User: The target is a SiaC family regulatory phosphoprotein domain-containing protein from Pseudomonadota.

Target sequence: MDNLYIAATTTSPEIDFQFDQNVLTFRGESYPENAAAFYAPVIEQLRAYLASCRDVVITVEVTLTYFNSSSTKMLFSVFDALDQAASAGNQVLVRWFRDAEDETILEFGEELQADFTAIQFTDCPVAT

Starting nanobody, numbered sequentially along the chain: QVQLVESGGGLVQAGGSLRLSCAASGNIDNLQFMGWYRQTPGSQRELVATIDRAGRDGAGNTNYVDSVKGRFTISGDNAKNTVYLQMSSLKPEDTAVYYCNLLAYDTRELRPVKYWGQGTQVTVSS

In silico complex, binder last:
């Protein structure tokens, strides 16, 4: 399947899914007016990709500096798909990049890790 | 700029052992991960092992592709910014060019940046 690239806007993150390399990247801020409209095609393509994965290592790099509550609901759907792929025999490595002092993003990452136990989650604090 | 210097490849009989080394130099204050990938001709590079290098004390996590679990061990020396791959019980299927990889965070671009070594050949004969 073709790679997926969506350029960042002022309210929505960059999406860079290099399916041919098993590297999935989210970067920027996420507060789109219609989170479902933004994320639905992203999640649909992600699910199609994950359904084709067999015994692969998938690296997910997340650098989201802000996200609103509607985006957090969509992110739970993203991570649920990743967790199901991990349970099906793939290795899913999530790298959670954040400002070292941002405890709100840290705490959301901890919620994801607690809910999605098949993925391998690494918190990556960055000094700014 | 970050430079990676790798060593330790070579020819070994099946069942044997090799130890790969990779030393990083340059601006590595924002180093997050180091690791090893491997590549055979006509294929993409595949992850072999990674070690989390975030934080000064190096209390990091390790990850391995399933095919090497129990046979390969990744370790690091934070004082030297060096990562090692101890390869044991080698199989002909492990024959590949092994590349050191470093992931750092670029504070100007606000994104992770990856650096690669030149590769070292590992050949396992039956």
């Amino acid at each position: 399947m073709d790679n997926l690239y969506i350029a960042a806007t002022t309210t929505s993150p960059e999406i860079d899914f290099q399916f041919d390399q098993n590297v999935l990247t989210f970067r920027g801020e996420s507060y789109p007016e219609n989170a479902a409209a933004f994320y639905a095609p992203v999640i649909e393509q992600l699910r199609a990709y994950l359904a084709s994965c067999r015994d692969v290592v998938i690296t997910v790099e997340v650098t989201l500096t802000y996200f609103n509550s509607s985006s957090t609901k969509m992110l739970f759907s993203v991570f649920d798909a990743l967790d199901q792929a991990a349970s099906a025999g793939n290795q899913v490595l999530v790298r959670w990049f954040r400002d070292a002092e941002d405890e709100t993003i840290l705490e959301f990452g901890e919620e994801l890790q607690a809910d999605f136990t098949a993925i391998q989650f690494t918190d990556c604090p960055v000094a700014t | 700029q970050v430079q990676l210097v790798e060593s330790g490849g070579g020819l070994v009989q099946a069942g044997g052992s090799l130890r790969l080394s990779c030393a990083a130099s340059g601006n590595i204050d924002n180093l997050q991960f180091m690791g090893w990938y491997r590549q055979t001709p006509g294929s993409q590079r595949e992850l072999v092992a990674t070690i989390d290098r975030a934080g000064r004390d190096g209390a990091g996590n390790t990850n391995y592709v399933d095919s090497v679990k129990g046979r390969f061990t990744i370790s690091g020396d934070n004082a030297k910014n060096t990562v090692y791959l101890q390869m044991s019980s080698l199989k002909p299927e492990d024959t590949a060019v092994y590349y050191c990889n470093l992931l750092a965070y670029d504070t100007r671009e606000l994104r992770p940046v990856k650096y690669w070594g030149q590769g070292t050949q590992v050949t396992v004969s039956s």

All structures here are modelled, so every binding effect is a prediction rather than a measurement.

Which better describes the CDR1 candidate Phe33→Tyr: a stronger binder than its parent, the starting design, or a weaker one?

Advisor: A much weaker one, as predicted. The binder's Phe33 rests against target Arg95, Thr122 and Cys124, whereas the candidate has no reliable binding pose. The added hydroxyl may be hard to accommodate there.

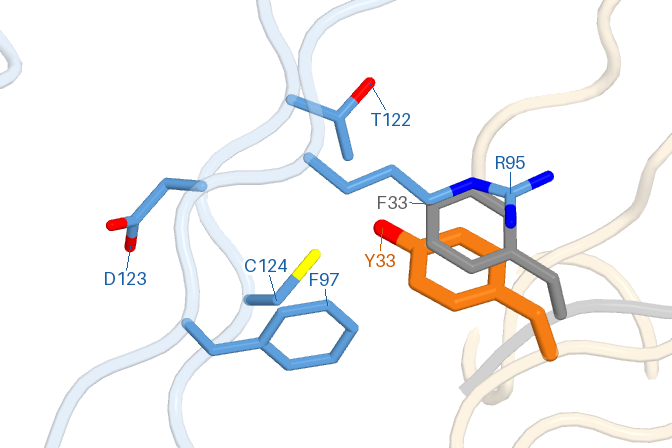
Phe33→Tyr, with the old side chain gray, the new one orange, and target residues including Arg95, Thr122 and Cys124 blue. In every panel, a dashed line is a polar contact in that particular model; some don't hold up in repeat predictions, and the text doesn't count them.

User: Is Leu103→Asn in CDR3 a gain or a loss for binding?

Advisor: A large predicted loss. Leu103 lies against target Phe97, and with asparagine the nanobody cannot be placed with confidence. A polar amide probably makes a poor partner for that hydrophobic ring.

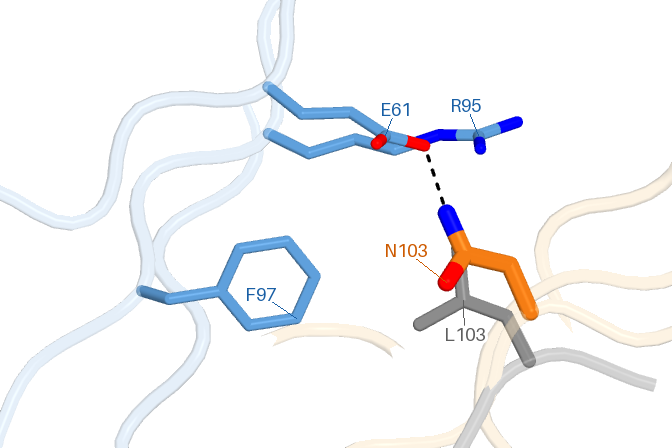
Leu103→Asn beside target Glu61, Arg95 and Phe97.

User: Does Leu110→Phe in CDR3 weaken or strengthen binding?

Advisor: Neither; predicted binding is steady, so the parent stays. Both side chains only graze target Arg27 and Thr63, and the larger ring finds nothing more.

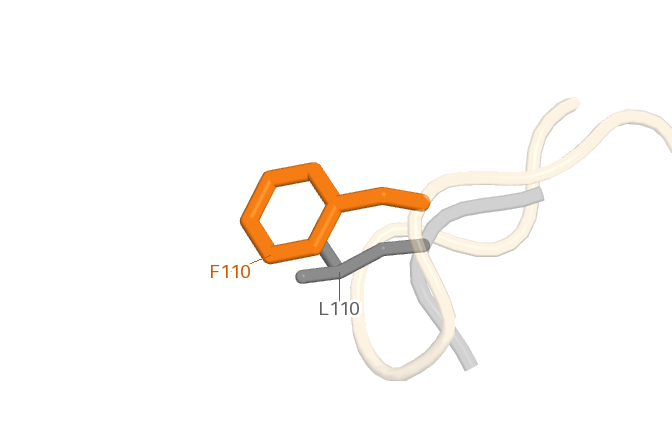
Leu110→Phe, with no target residue near enough to draw.

User: Does Leu103→Phe make this a weaker binder?

Advisor: Yes, far weaker in the prediction. Leucine's contact with target Phe97 gives way to an uncertain pose. Hydrophobicity alone seems insufficient here, and size or shape probably matters too.

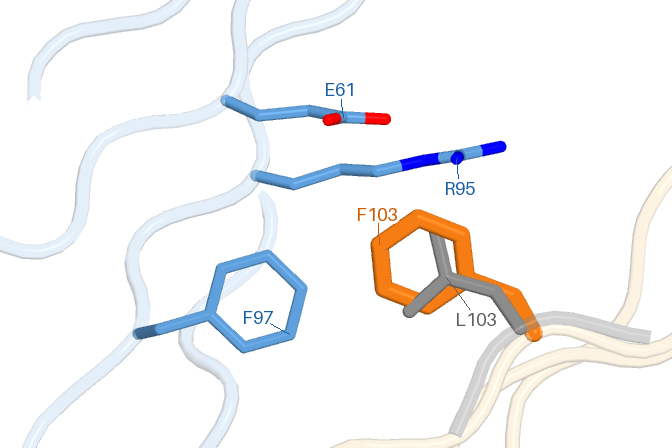
Leu103→Phe beside target Glu61, Arg95 and Phe97.

User: What verdict would you give Leu110→Val?

Advisor: Unfavourable; predicted binding drops sharply. Leu110 only brushes target Arg27 and Thr63, yet valine leaves no dependable pose. Such slight contacts don't explain the loss, though valine's branching near the backbone might disturb the loop.

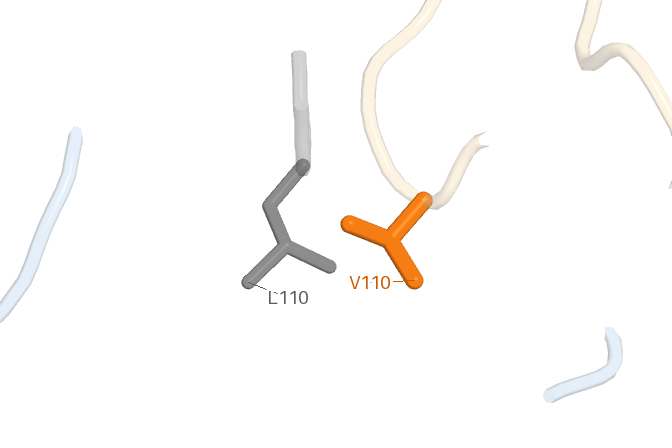
Leu110→Val overlaid on the parent's pose, with no target residue near enough to draw.

User: Is the CDR3 candidate Tyr105→Phe a stronger binder than the parent, or a weaker one?

Advisor: A much stronger one, by prediction. Tyr105 touches target Thr63 and Val126; phenylalanine keeps both and also reaches Phe97. Shedding the hydroxyl may let the ring settle into this largely nonpolar patch. This candidate becomes the parent.

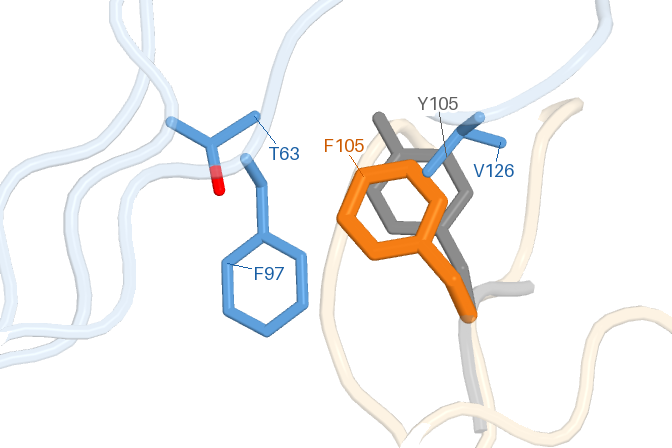
Tyr105→Phe with target Thr63, Phe97 and Val126.

User: On this parent, is Phe33→Tyr a gain or a loss?

Advisor: A large computed loss. Tyr33 keeps target Cys124, trades Arg95 and Thr122 for Phe97, and hydrogen-bonds to the backbone of Cys124 and Pro125. The pose shifts and the framework gains contacts, but binder Gln32, Asn63 and Phe105 come away from target Phe97, Leu93 and Thr63, respectively. The new hydrogen bonds apparently cannot repay the lost packing.

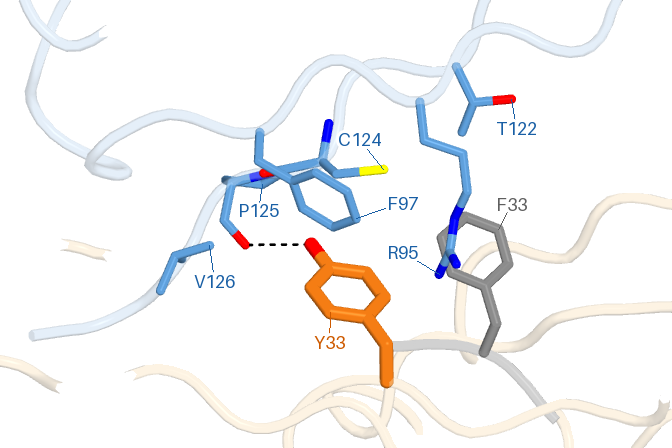
Phe33→Tyr with target residues including Phe97, Cys124 and Pro125.

User: Does Leu110→Val weaken or strengthen binding with Phe105 in place?

Advisor: It greatly weakens predicted binding. Leucine lightly touches target Arg27, Thr63 and Thr65, and valine again yields no trustworthy pose. The repeat fits an effect on loop shape without proving one.

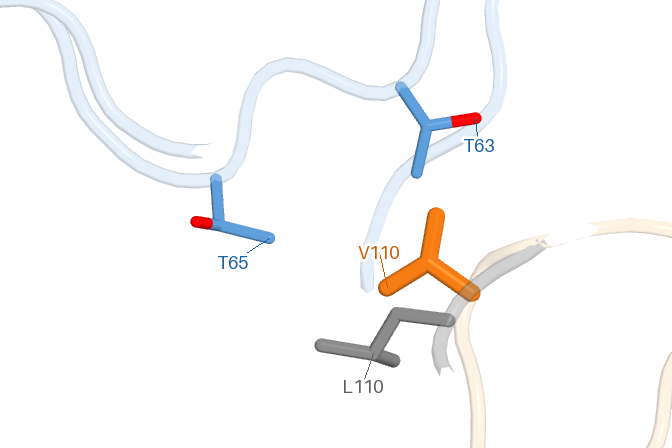
Leu110→Val overlaid on the parent's pose, near target Thr63 and Thr65.

User: Does Leu103→Tyr make the nanobody a weaker binder?

Advisor: Yes, it is expected to be much weaker. Tyrosine keeps target Phe97 and adds packing and a hydrogen bond with Glu61, while binder Asn63 loses its hydrogen bond to target Gln120. With asparagine and phenylalanine also faring badly, this site seems to prefer leucine's moderate, nonpolar bulk.

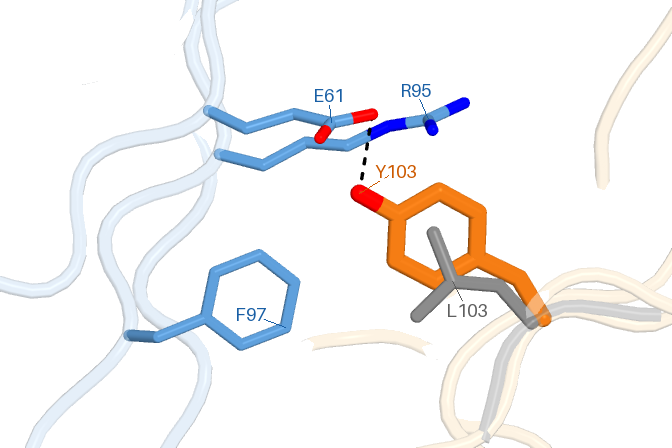
Leu103→Tyr beside target Glu61, Arg95 and Phe97.

User: What is your verdict on Lys114→His in CDR3?

Advisor: Favourable; predicted binding goes up. A salt bridge to target Glu61 becomes a hydrogen bond, while binder Leu103 gains contact with target Arg95, and binder Pro112 with Glu61. The shorter side chain may let the loop nestle closer while still giving the carboxylate a partner. The edit is carried forward.

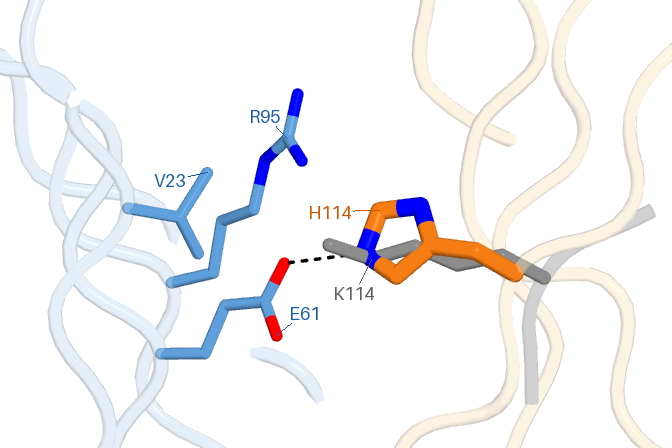
Lys114→His with target Val23, Glu61 and Arg95.

User: Which describes the reversal Phe105→Tyr: stronger than this parent, or weaker?

Advisor: Neither; it is predicted to bind about equally, and Phe105 stays. Tyrosine keeps target Val126 but loses Thr63 and Phe97. Elsewhere, contacts are traded: binder Thr50 and Asn63 gain hydrogen bonds to target Arg95 and Gln91, while binder Gln44 and Asp66 lose theirs to target Asp20 and Gln91. Phenylalanine's earlier advantage seems to depend on its surroundings.

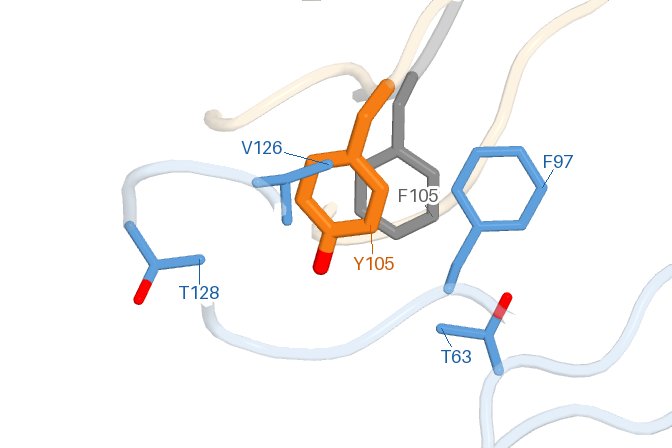
Phe105→Tyr with target Thr63, Phe97, Val126 and Thr128.

User: Would you call Arg111→Asp in CDR3 a gain or a loss?

Advisor: A heavy loss, as modelled. Arg111 leans on target Arg27, and aspartate turns that into a salt bridge. However, binder Asp66 nears the like-charged target Asp55, hydrogen bonds to target Asp20 and Gln91 vanish, and binder Leu103 leaves target Arg95. Those costs may outweigh the new charge pair.

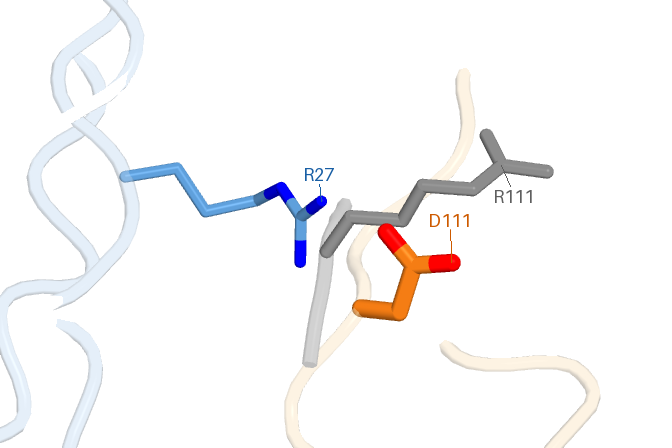
Arg111→Asp beside target Arg27.

User: Does Arg56→Met in CDR2 weaken or strengthen binding?

Advisor: It strengthens predicted binding, and this becomes the parent. Neither side chain has a lasting contact with the target. Binder Asp66 gains a hydrogen bond to target Gln91, but the contacts don't explain how the edit leads to that.

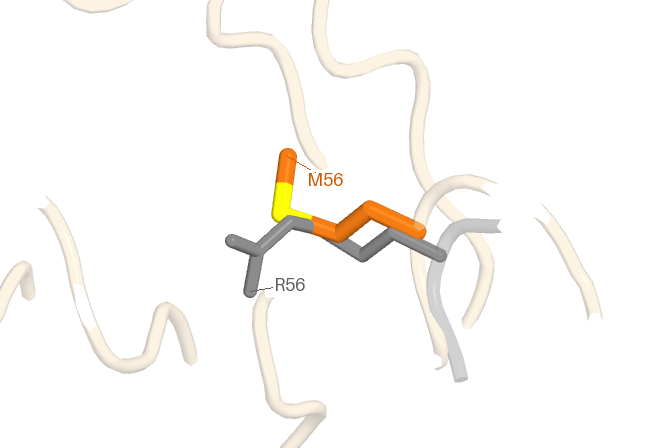
Arg56→Met, with no target residue near enough to draw.

User: Does Arg111→Tyr make this a weaker binder?

Advisor: Yes, weaker in the prediction. In this parent, Arg111 forms a salt bridge with target Glu14 while lying against the like-charged Arg27. Tyrosine keeps only the Arg27 packing, and a new salt bridge from binder Glu109 to Arg27 apparently fails to compensate.

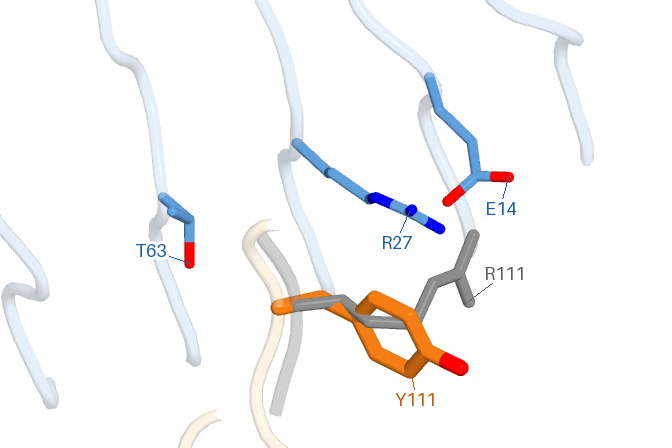
Arg111→Tyr with target Glu14, Arg27 and Thr63.

User: What verdict would you give Arg111→Pro?

Advisor: Neutral; computed binding is flat, so the parent stays. Proline loses the bridge to target Glu14 but sits against Arg27 and Thr63 without charge repulsion. The pose shifts, giving up hydrogen bonds to target Gln91 while binder Phe33 reaches target Phe97 and binder Thr50 bonds to target Arg95. These changes may cancel out.

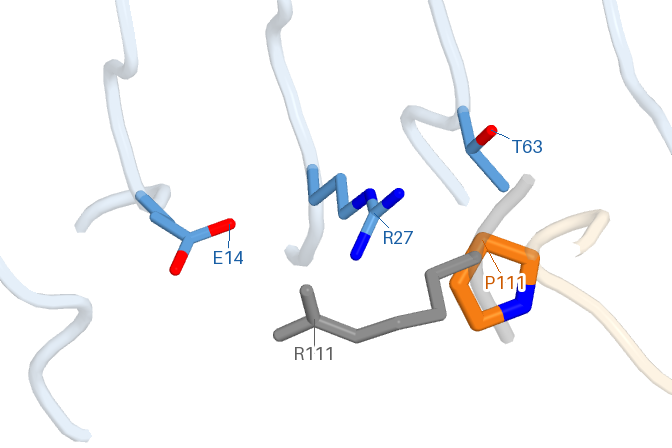
Arg111→Pro with target Glu14, Arg27 and Thr63.

User: Is the Phe105→Asp candidate stronger than the parent, or weaker?

Advisor: Far weaker, by prediction. Aspartate retains target Val126 but loses Thr63 and Phe97. Binder Gln32 and Leu110 find new contacts, while framework hydrogen bonds to target Asp20 and Gln91 disappear. A small, charged group probably cannot cover this patch as either aromatic ring can.

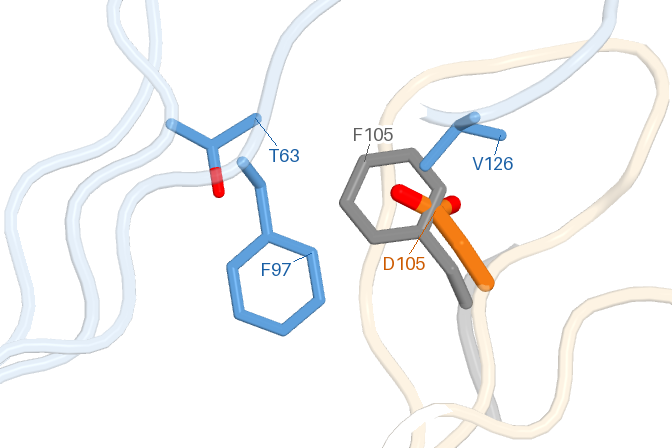
Phe105→Asp with target Thr63, Phe97 and Val126.

User: Is Arg111→Lys a gain or a loss, in your view?

Advisor: Seemingly neither; the prediction is a wash, and Arg111 stays. Lysine remains against target Arg27 but loses both the Glu14 salt bridge and the close approach of like charges, which suggests the bridge is dispensable.

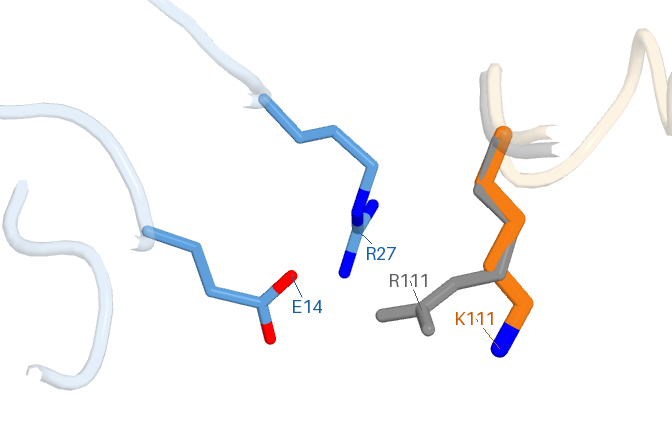
Arg111→Lys with target Glu14 and Arg27.

User: Does His114→Phe weaken or strengthen binding?

Advisor: It sharply weakens modelled binding. Phenylalanine touches target Glu61 but cannot supply histidine's hydrogen bond. Binder Thr50 gains a bond to target Arg95, but binder Pro112 and Asp66 lose contacts with target Phe97 and Gln91. The Glu61 carboxylate probably needs a polar partner, which both lysine and histidine provide.

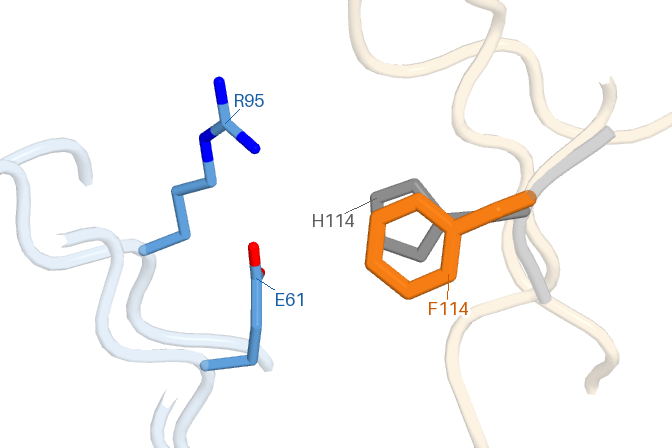
His114→Phe with target Glu61 and Arg95.

User: Which design is best overall?

Advisor: The one combining Arg56→Met, Tyr105→Phe and Lys114→His. It has a confidently modelled interface and is predicted to bind far better than the start.

Its sequence: QVQLVESGGGLVQAGGSLRLSCAASGNIDNLQFMGWYRQTPGSQRELVATIDRAGMDGAGNTNYVDSVKGRFTISGDNAKNTVYLQMSSLKPEDTAVYYCNLLAFDTRELRPVHYWGQGTQVTVSS

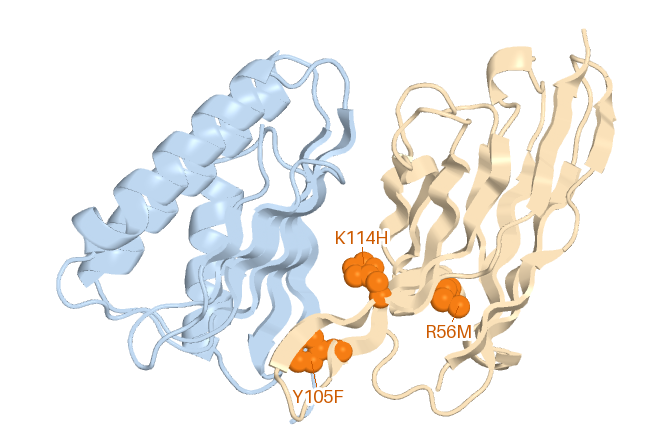
The final complex, with the target pale blue, the binder pale orange and the side chains that differ from the start as orange spheres.

User: What does this target want from a binder?

Advisor: The predictions favour well-fitted nonpolar packing on the target's strands. Binder Leu103, Phe105, Pro112 and Gln32 gather around target Phe97, while binder Phe33 covers target Arg95, Thr122 and Cys124. Binder position 105 suits an aromatic ring, with phenylalanine matching or beating tyrosine, and 114 suits a hydrogen-bond donor for target Glu61, preferably histidine.

Elsewhere on the binder, methionine outperforms arginine at 56 without steady contact, and 111 accepts arginine, lysine or proline. The framework adds packing at target Val57 and Leu93 and hydrogen bonds to Asp20, Gln91 and Gln120, though no edit tests these directly.

The predictions argue against giving the binder tyrosine at 33, asparagine or aromatic rings at 103, aspartate at 105, valine at 110, aspartate or tyrosine at 111, and phenylalanine at 114. They favour preserving the overall fit over adding a hydrogen bond or salt bridge at its expense.